# Minibinder variants against a Cupin 2 conserved barrel domain-containing protein

The binder covers a surface made mostly of loops, together with a few strand residues, on a Cupin 2 conserved barrel domain-containing protein from Bacteroidota. This surface mixes nonpolar side chains, accessible backbone and charges of both signs, and the 93-residue minibinder meets it mainly with helix 4. Every structure and outcome described here comes from computation, not from measurement.

Target sequence: MDKTITLTTISNDGKGKSYFDQRHFPTDEKGGMWLTDRINALNFRLRSSLPGYKTEFHVAGDPTLIIIQQGTLRITLNDGAQKDFVSGDMFIAEDFLDKAINFNNEIHGHKAEVIGKQSLKAVHIKLSEISA

Starting binder sequence: GFEKLLAGNPAGASLYRQYAEARRVSAAVGAKESPEQRQEYFEKMEALMRQIAAASGAAQEKLERKLQALIDEYEDMFQDQDERELERLLRQQ

Modelled complex:
């Protein structure tokens, strides 16, 4: 229980505004491994995107674990905050909106861009409800 | 409609089929959440399909990449959930 795995998240602030945060996953040691509790996945996809691929502002539909295998993915939040994720990084996009909030592309969400000259290769894992 | 407009090349035909599947799944599951945002996505996809049909060369390819990204966003936000719900409904029969 003394080791924790920490992931960057894209979360919402309760009013729909995306911000970067962290989730902390406690682990238990088992035979030289430190393992989190099991986290249920709904499905996953393998992704390849060419340099220059980019989106508009949007929110995650489900909590999604994104594991970067190759390339650089730049995430920009609506307020201008920005992080680059490179090979070996992973993060959780979970900025889905409360049902009472209509999406507004001037306030909500994040956009993604593949920067640099390498194609992005990543794994996208849709998660069911996460409890930490 | 859009099928004929985009039938002139494999990339356009593929994008049309993805758009059409998104619409089909939304209708089949009776999707009720975020109707305005769903409609906005479809309108943007349709606008891009018209632009693609009118473009050629590098300009057309750029528009195709833009439409692909928009389809990907819609799939992540809505269609994957819709497909899971449709599968659930079909299993209950």
């Amino acid at each position: 229980m003394d080791k924790t795995i920490t992931l960057t998240t894209i979360s919402n602030d309760g009013k729909g505004k995306s911000y970067f945060d962290q989730r902390h996953f406690p682990t238990d040691e088992k035979g030289g491994m430190w393992l989190t509790d099991r986290i249920n996945a709904l499905n996953f996809r393998l992704r390849s995107s060419l340099p220059g691929y980019k989106t508009e502002f949007h929110v995650a539909g489900d909590p999604t674990l994104i594991i970067i295998q190759q390339g650089t993915l730049r995430i920009t939040l609506n307020d201008g905050a920005q992080k680059d994720f490179v090979s070996g990084d992973m993060f959780i996009a979970e900025d889905f909106l409360d049902k009472a909030i209509n999406f507004n592309n001037e306030i909500h969400g994040h956009k993604a861009e593949v920067i640099g000259k390498q194609s992005l290769k990543a794994v996208h894992i849709k998660l069911s409800e996460i409890s930490a | 409609g859009f099928e004929k407009l985009l039938a002139g090349n494999p990339a356009g035909a593929s994008l049309y089929r993805q758009y059409a599947e998104a619409r089909r799944v939304s209708a089949a599951v009776g999707a009720k959440e975020s109707p305005e945002q769903r409609q906005e996505y479809f309108e943007k996809m349709e606008a891009l399909m018209r632009q693609i049909a009118a473009a050629s060369g590098a300009a057309q390819e750029k528009l195709e990449r833009k439409l692909q990204a928009l389809i990907d966003e819609y799939e992540d936000m809505f269609q994957d959930q819709d497909e899971r719900e449709l599968e659930r409904l079909l299993r209950q029969q």

Substitutions are always in the binder. Each trial modifies the working design, meaning the best-ranked variant so far, and is compared with it.

Trial 1. D76G removes a helix 4 aspartate that holds target K126 through a salt bridge and a backbone hydrogen bond. The variant ranks far worse and is set aside. The calculation cannot place it reliably on the target. In this sequence context, the lost charge pair or the flexibility of glycine may be costly.

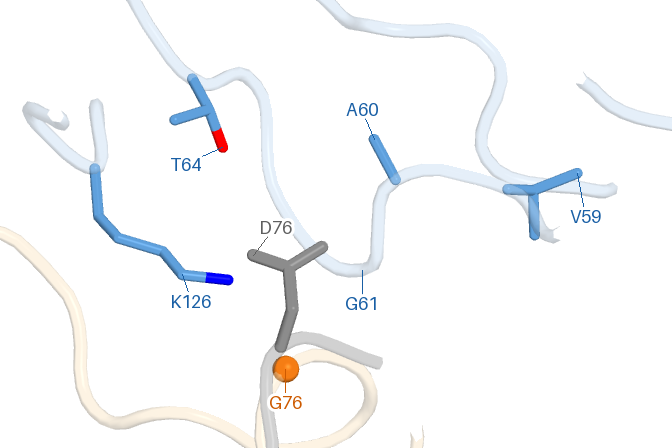
D76G near target V59, G61 and K126, with the old side chain in gray, the new residue in orange and the target in blue. Only one of the repeated predictions is pictured each time, with dashes for its possible hydrogen bonds; the text counts only contacts that most of the models share.

Trial 2. R65I replaces a helix 4 arginine that has no consistent target contact. It is predicted to improve binding and enters the working design. I65 packs against target L50 and Y53, and binder A69 gains contact with target T55, although binder D80 stops packing against target K126. A compact hydrophobic side chain probably suits the leucine and aromatic ring better than a long, charged one.

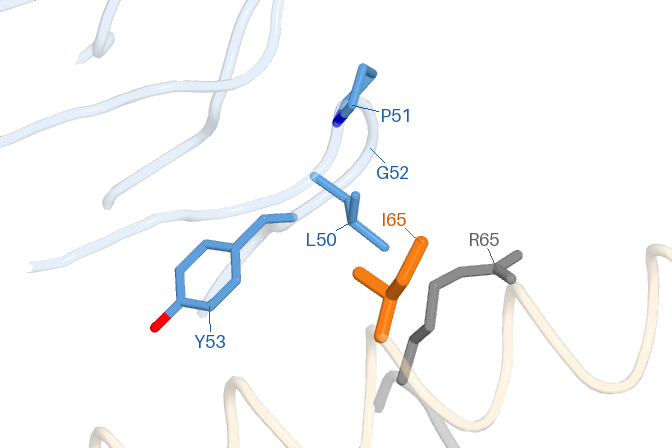
R65I beside target L50, P51, G52 and Y53.

Trial 3. D76G+Q81R changes two helix 4 residues that hydrogen-bond to the backbone of target G61; D76 also pairs with target K126. The combination is strongly disfavored by the calculation and is dropped. No dependable binding geometry emerges. D76G was damaging alone in the starting design, so this result says little about the arginine.

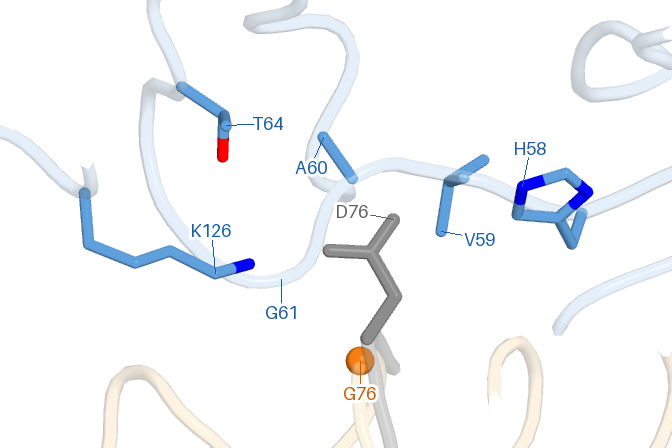
D76G with target H58, V59, G61 and K126.

Trial 4. Q37M+D72T+R84K alters three separate contacts. Q37 on helix 3 rests against target F103, while on helix 4, D72 hydrogen-bonds to and packs against target Y53, and R84 lies on target L42 and forms a salt bridge with target D62. The variant ranks far worse and is not kept. Its placement is uncertain. Threonine and lysine are shorter than the residues they replace and may miss their partners, but no single substitution can be blamed.

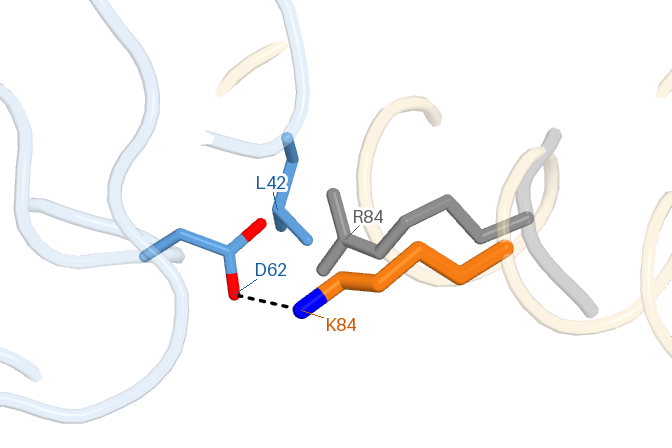
R84K next to target L42 and D62.

Trial 5. E73K reverses the charge of a helix 4 glutamate that nestles against target T55, E56 and H58 and hydrogen-bonds to the E56 backbone. It is predicted to be highly damaging, so E73 stays. The complex is no longer modelled with confidence. A plausible reason is that this backbone site needs a hydrogen-bond acceptor, which the lysine side chain lacks.

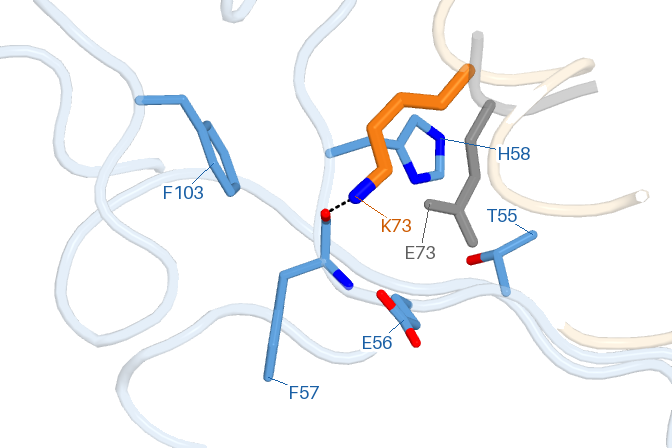
E73K among target T55, E56, F57 and H58.

Trial 6. Y41L shrinks a helix 3 tyrosine that only grazes target F57 and H58. The calculation strongly disfavors it, and the tyrosine is retained. No reliable arrangement of the two chains is found. Such faint contacts do not explain the size of the loss, though the ring might help support the binder's own fold.

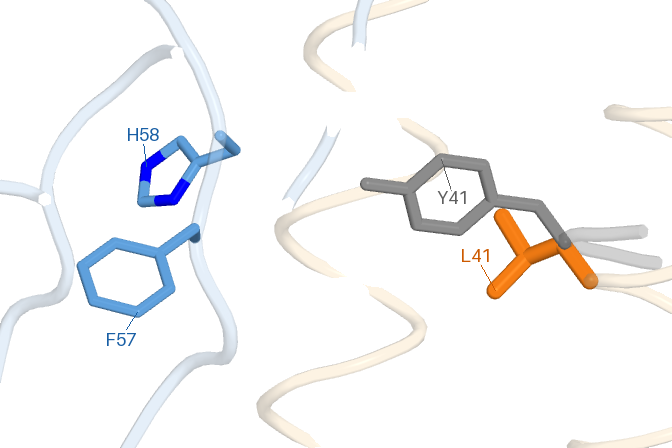
Y41L near target F57 and H58.

Trial 7. Q81L replaces the helix 4 glutamine that hydrogen-bonds to the backbone of target G61. The substitution is predicted to impair binding greatly and is discarded. L81 makes only glancing contact with target D62. Leucine cannot supply the hydrogen bond, and a nonpolar group is probably a poor neighbor for this polar, acidic stretch of loop.

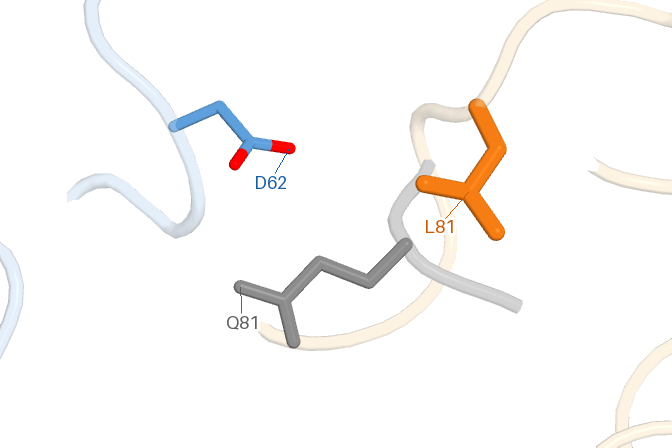
Q81L beside target D62.

Trial 8. D76G is made alone, now in the design carrying I65, where D76 has a salt bridge to target K126 and a backbone-to-backbone hydrogen bond with target G61. It ranks far worse, leaving the working design unchanged. The binder again has no well-defined position, which suggests that the I65 contacts are not enough to offset the change.

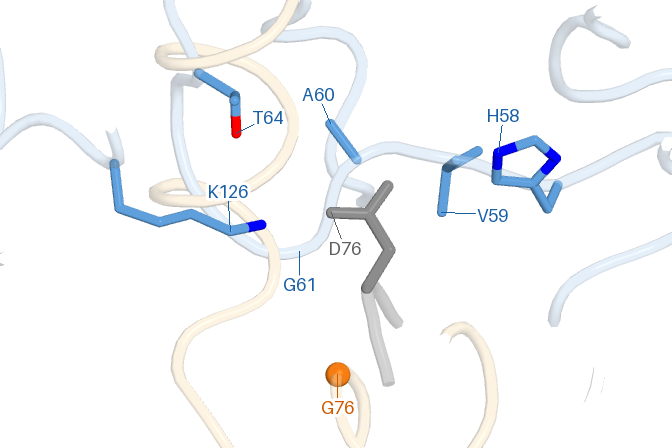
D76G alongside target V59, A60, G61 and K126.

Trial 9. M77Q puts an amide in place of a helix 4 methionine lying against target H58 and V59. It is favored by the calculation and is carried forward. Q77 keeps the V59 contact, binder K44 gains a salt bridge to target E56, and the backbone of binder D76 hydrogen-bonds to target K126 instead of G61. Glutamine has a similar reach to methionine and may better suit a loop with exposed backbone.

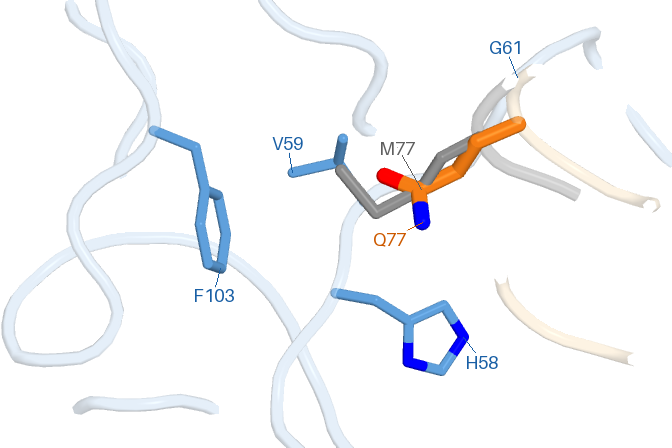
M77Q with target H58, V59, G61 and F103.

Trial 10. A69W+D72I+D76L places three hydrophobic side chains along helix 4. Beforehand, A69 sits against target Y53 and T55, D72 hydrogen-bonds to and packs against Y53, and D76 bonds to target G61 and K126. The set is predicted to be severely damaging and is not adopted. It yields no trustworthy model of the complex. Crowding by tryptophan and the loss of polar contacts are both plausible causes, and this trial cannot separate them.

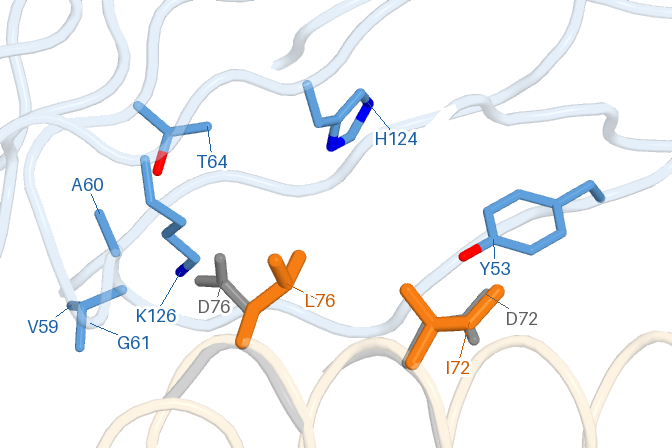
D76L and D72I with target Y53, G61, H124 and K126.

Trial 11. E33D+E73Q+D76G changes three acidic residues. E33, in a binder loop, pairs with target K99; E73 bonds to the backbone of target E56 while lying near its negative charge; and D76 engages target G61 and K126. The variant ranks better and becomes the working design. D33 only brushes K99, Q73 preserves the glutamate's packing and hydrogen bond, and G76 bonds backbone to backbone with G61. Binder E75 now pairs with K126, binder Q37 bonds to the target F103 backbone, and binder E61 reaches target L50, while binder K44, D80 and Q81 each lose a polar contact. D76G is thus tolerated here, perhaps because E75 takes over its salt bridge. Whether the accompanying substitutions or the earlier M77Q allow this is unresolved.

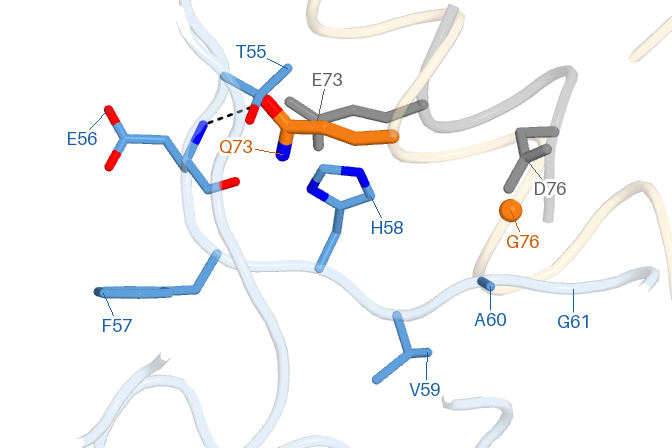
E73Q and D76G along the target segment from T55 to G61.

Trial 12. G76S+D80Q alters two helix 4 residues facing target G61. G76 bonds to its backbone, and D80 packs against G61 and target D62, hydrogen-bonds to the D62 backbone despite their like charges, and pairs with target K126. The calculation strongly disfavors the pair, and neither is kept. S76 hydrogen-bonds to K126, while Q80 touches K126 and bonds to target N43. Binder E75 also loses its salt bridge to K126, so the new hydrogen bonds probably fail to make up for the lost charge pairing and loop contacts.

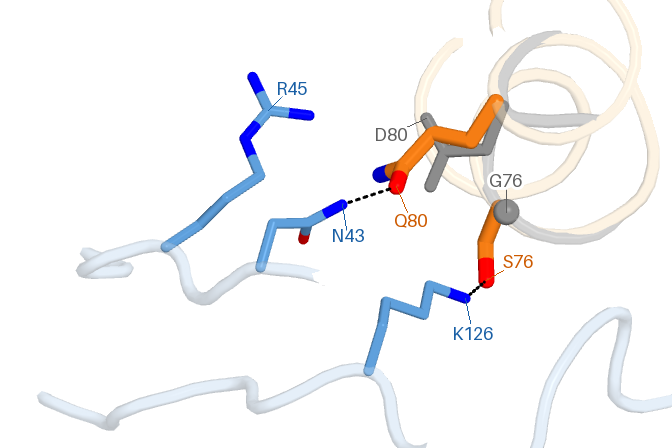
D80Q and G76S near target N43, R45 and K126.

Trial 13. Q37H+D80N+E85K replaces the glutamine bonded to the target F103 backbone, the aspartate linking target G61, D62 and K126, and a helix 4 glutamate with no lasting target contact. Predicted binding is much impaired, and the working design stands. H37 packs against F103, N80 scarcely reaches D62 or K126, and K85 finds no regular partner. The salt bridge from binder E75 to K126 also disappears. Since asparagine is close to aspartate in shape, the charge at position 80 may matter, although it is not tested alone.

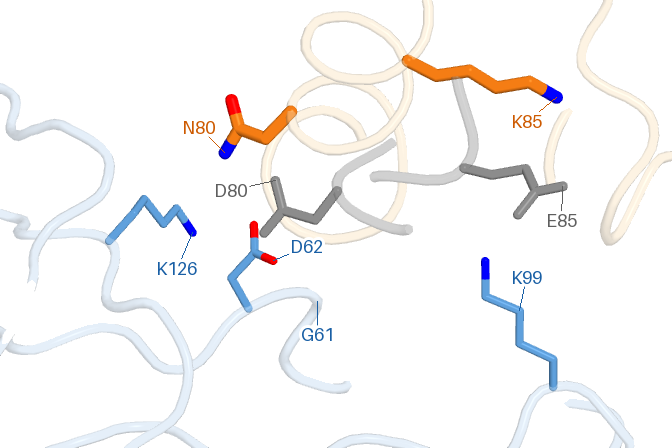
D80N and E85K with target G61, D62, K99 and K126.

Trial 14. S34H+Q73E exchanges a loop serine that hydrogen-bonds to target N102 and returns glutamate to the position against target T55, E56 and H58. The pair is predicted to be advantageous and joins the working design. H34 bonds to the backbone of target K99 and leans on N102, while E73 makes the same contacts as glutamine. Binder Q77 trades packing against target V59 for a hydrogen bond to its backbone, and binder Q81 loses contact with K99. The longer reach of histidine may explain the gain, but a contribution from E73 cannot be excluded.

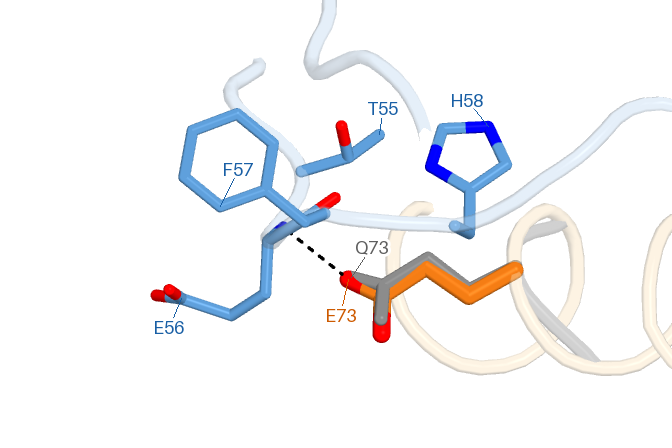
Q73E against target T55, E56, F57 and H58.

Trial 15. E75Y+R84E changes two charged residues of helix 4. E75 forms salt bridges with target R45 and K126, and R84 pairs with target D62 while resting on target L42. The variant ranks far worse and is rejected. Y75 barely meets R45, and E84 only skims L42. The loss of salt bridges at both positions is the likely cause, possibly compounded by bringing another acid toward D62.

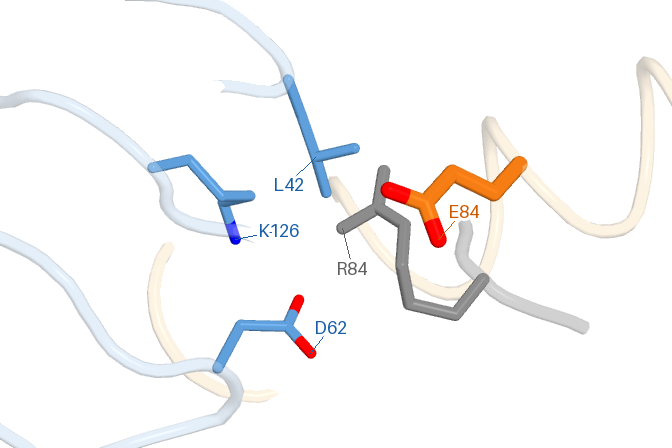
R84E with target L42, D62 and K126.

Trial 16. E73A+D80L substitutes nonpolar residues for the carboxylates bonded to the backbones of target E56 and D62, the second of which also pairs with target K126. It is predicted to be very damaging and is not carried forward. The calculation settles on no credible placement. Neither new side chain can accept a hydrogen bond, which may leave helix 4 poorly anchored, though their separate effects are unknown.

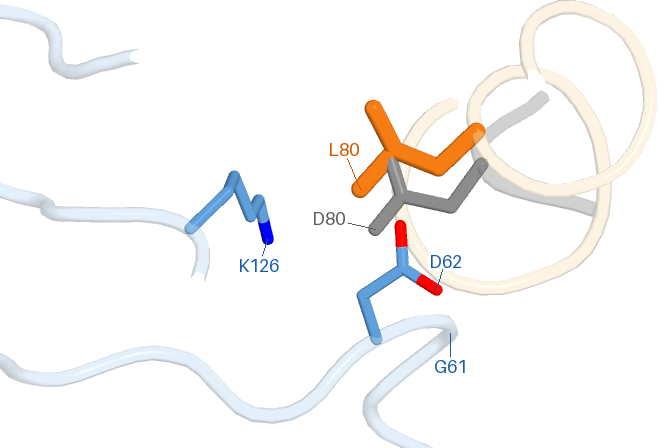
D80L beside target G61, D62 and K126.

Trial 17. D33K+Q37H+E75K changes the loop aspartate in light contact with target K99, the glutamine bonded to the target F103 backbone, and the glutamate paired with target R45 and K126. The set is heavily disfavored by the calculation, so the working design remains as it was. K33 lies against K99, H37 against F103 and K75 against R45, while binder H34 loses its contacts with target K99 and N102. Repulsion between positive charges is a likely contributor. Q37H may add to the loss, since it appears only in poorly ranked combinations.

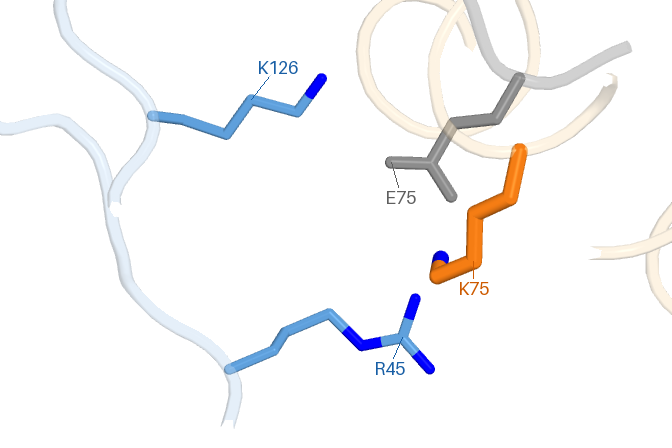
E75K near target R45 and K126.

The best design overall is the one from trial 14. It carries E33D+S34H+R65I+D76G+M77Q, ranks far better than the start, and has a confidently predicted interface.

Final binder sequence: GFEKLLAGNPAGASLYRQYAEARRVSAAVGAKDHPEQRQEYFEKMEALMRQIAAASGAAQEKLEIKLQALIDEYEGQFQDQDERELERLLRQQ

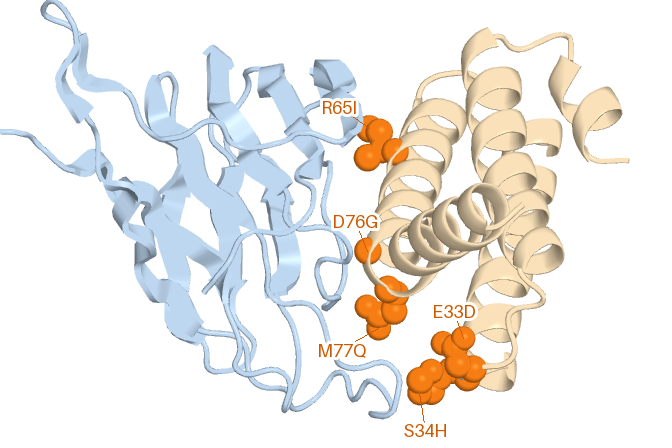
The whole final complex, with the target in pale blue, the binder in pale orange and the side chains that differ from the start as orange spheres.

Against this target, the predictions favor a helix 4 that is hydrophobic toward one end of the interface and polar along the rest. Binder I65 and a small A69 cover target L50, Y53 and T55, with binder D72 hydrogen-bonding to Y53. Further along, polar side chains meet the target's backbone: glutamate or glutamine at position 73 for E56, glutamine at 77 for V59, and aspartate at 80 for D62. Complementary charges complete the helix contacts, with binder E75 and D80 facing target K126, E75 also reaching target R45, and binder R84 pairing with target D62. Outside the helix, binder H34 and Q37 bond to the backbone of target K99 and F103.

Single substitutions give the clearest support for I65 and Q77, and for avoiding lysine at 73 and leucine in place of Y41 or Q81. Combined substitutions argue less directly against neutralizing D80, replacing polar contacts with hydrophobic ones, or placing positive charges beside target R45 and K99. Glycine at 76 is favored only in designs where other acidic residues pair with target K126, so it should be judged together with its neighbors.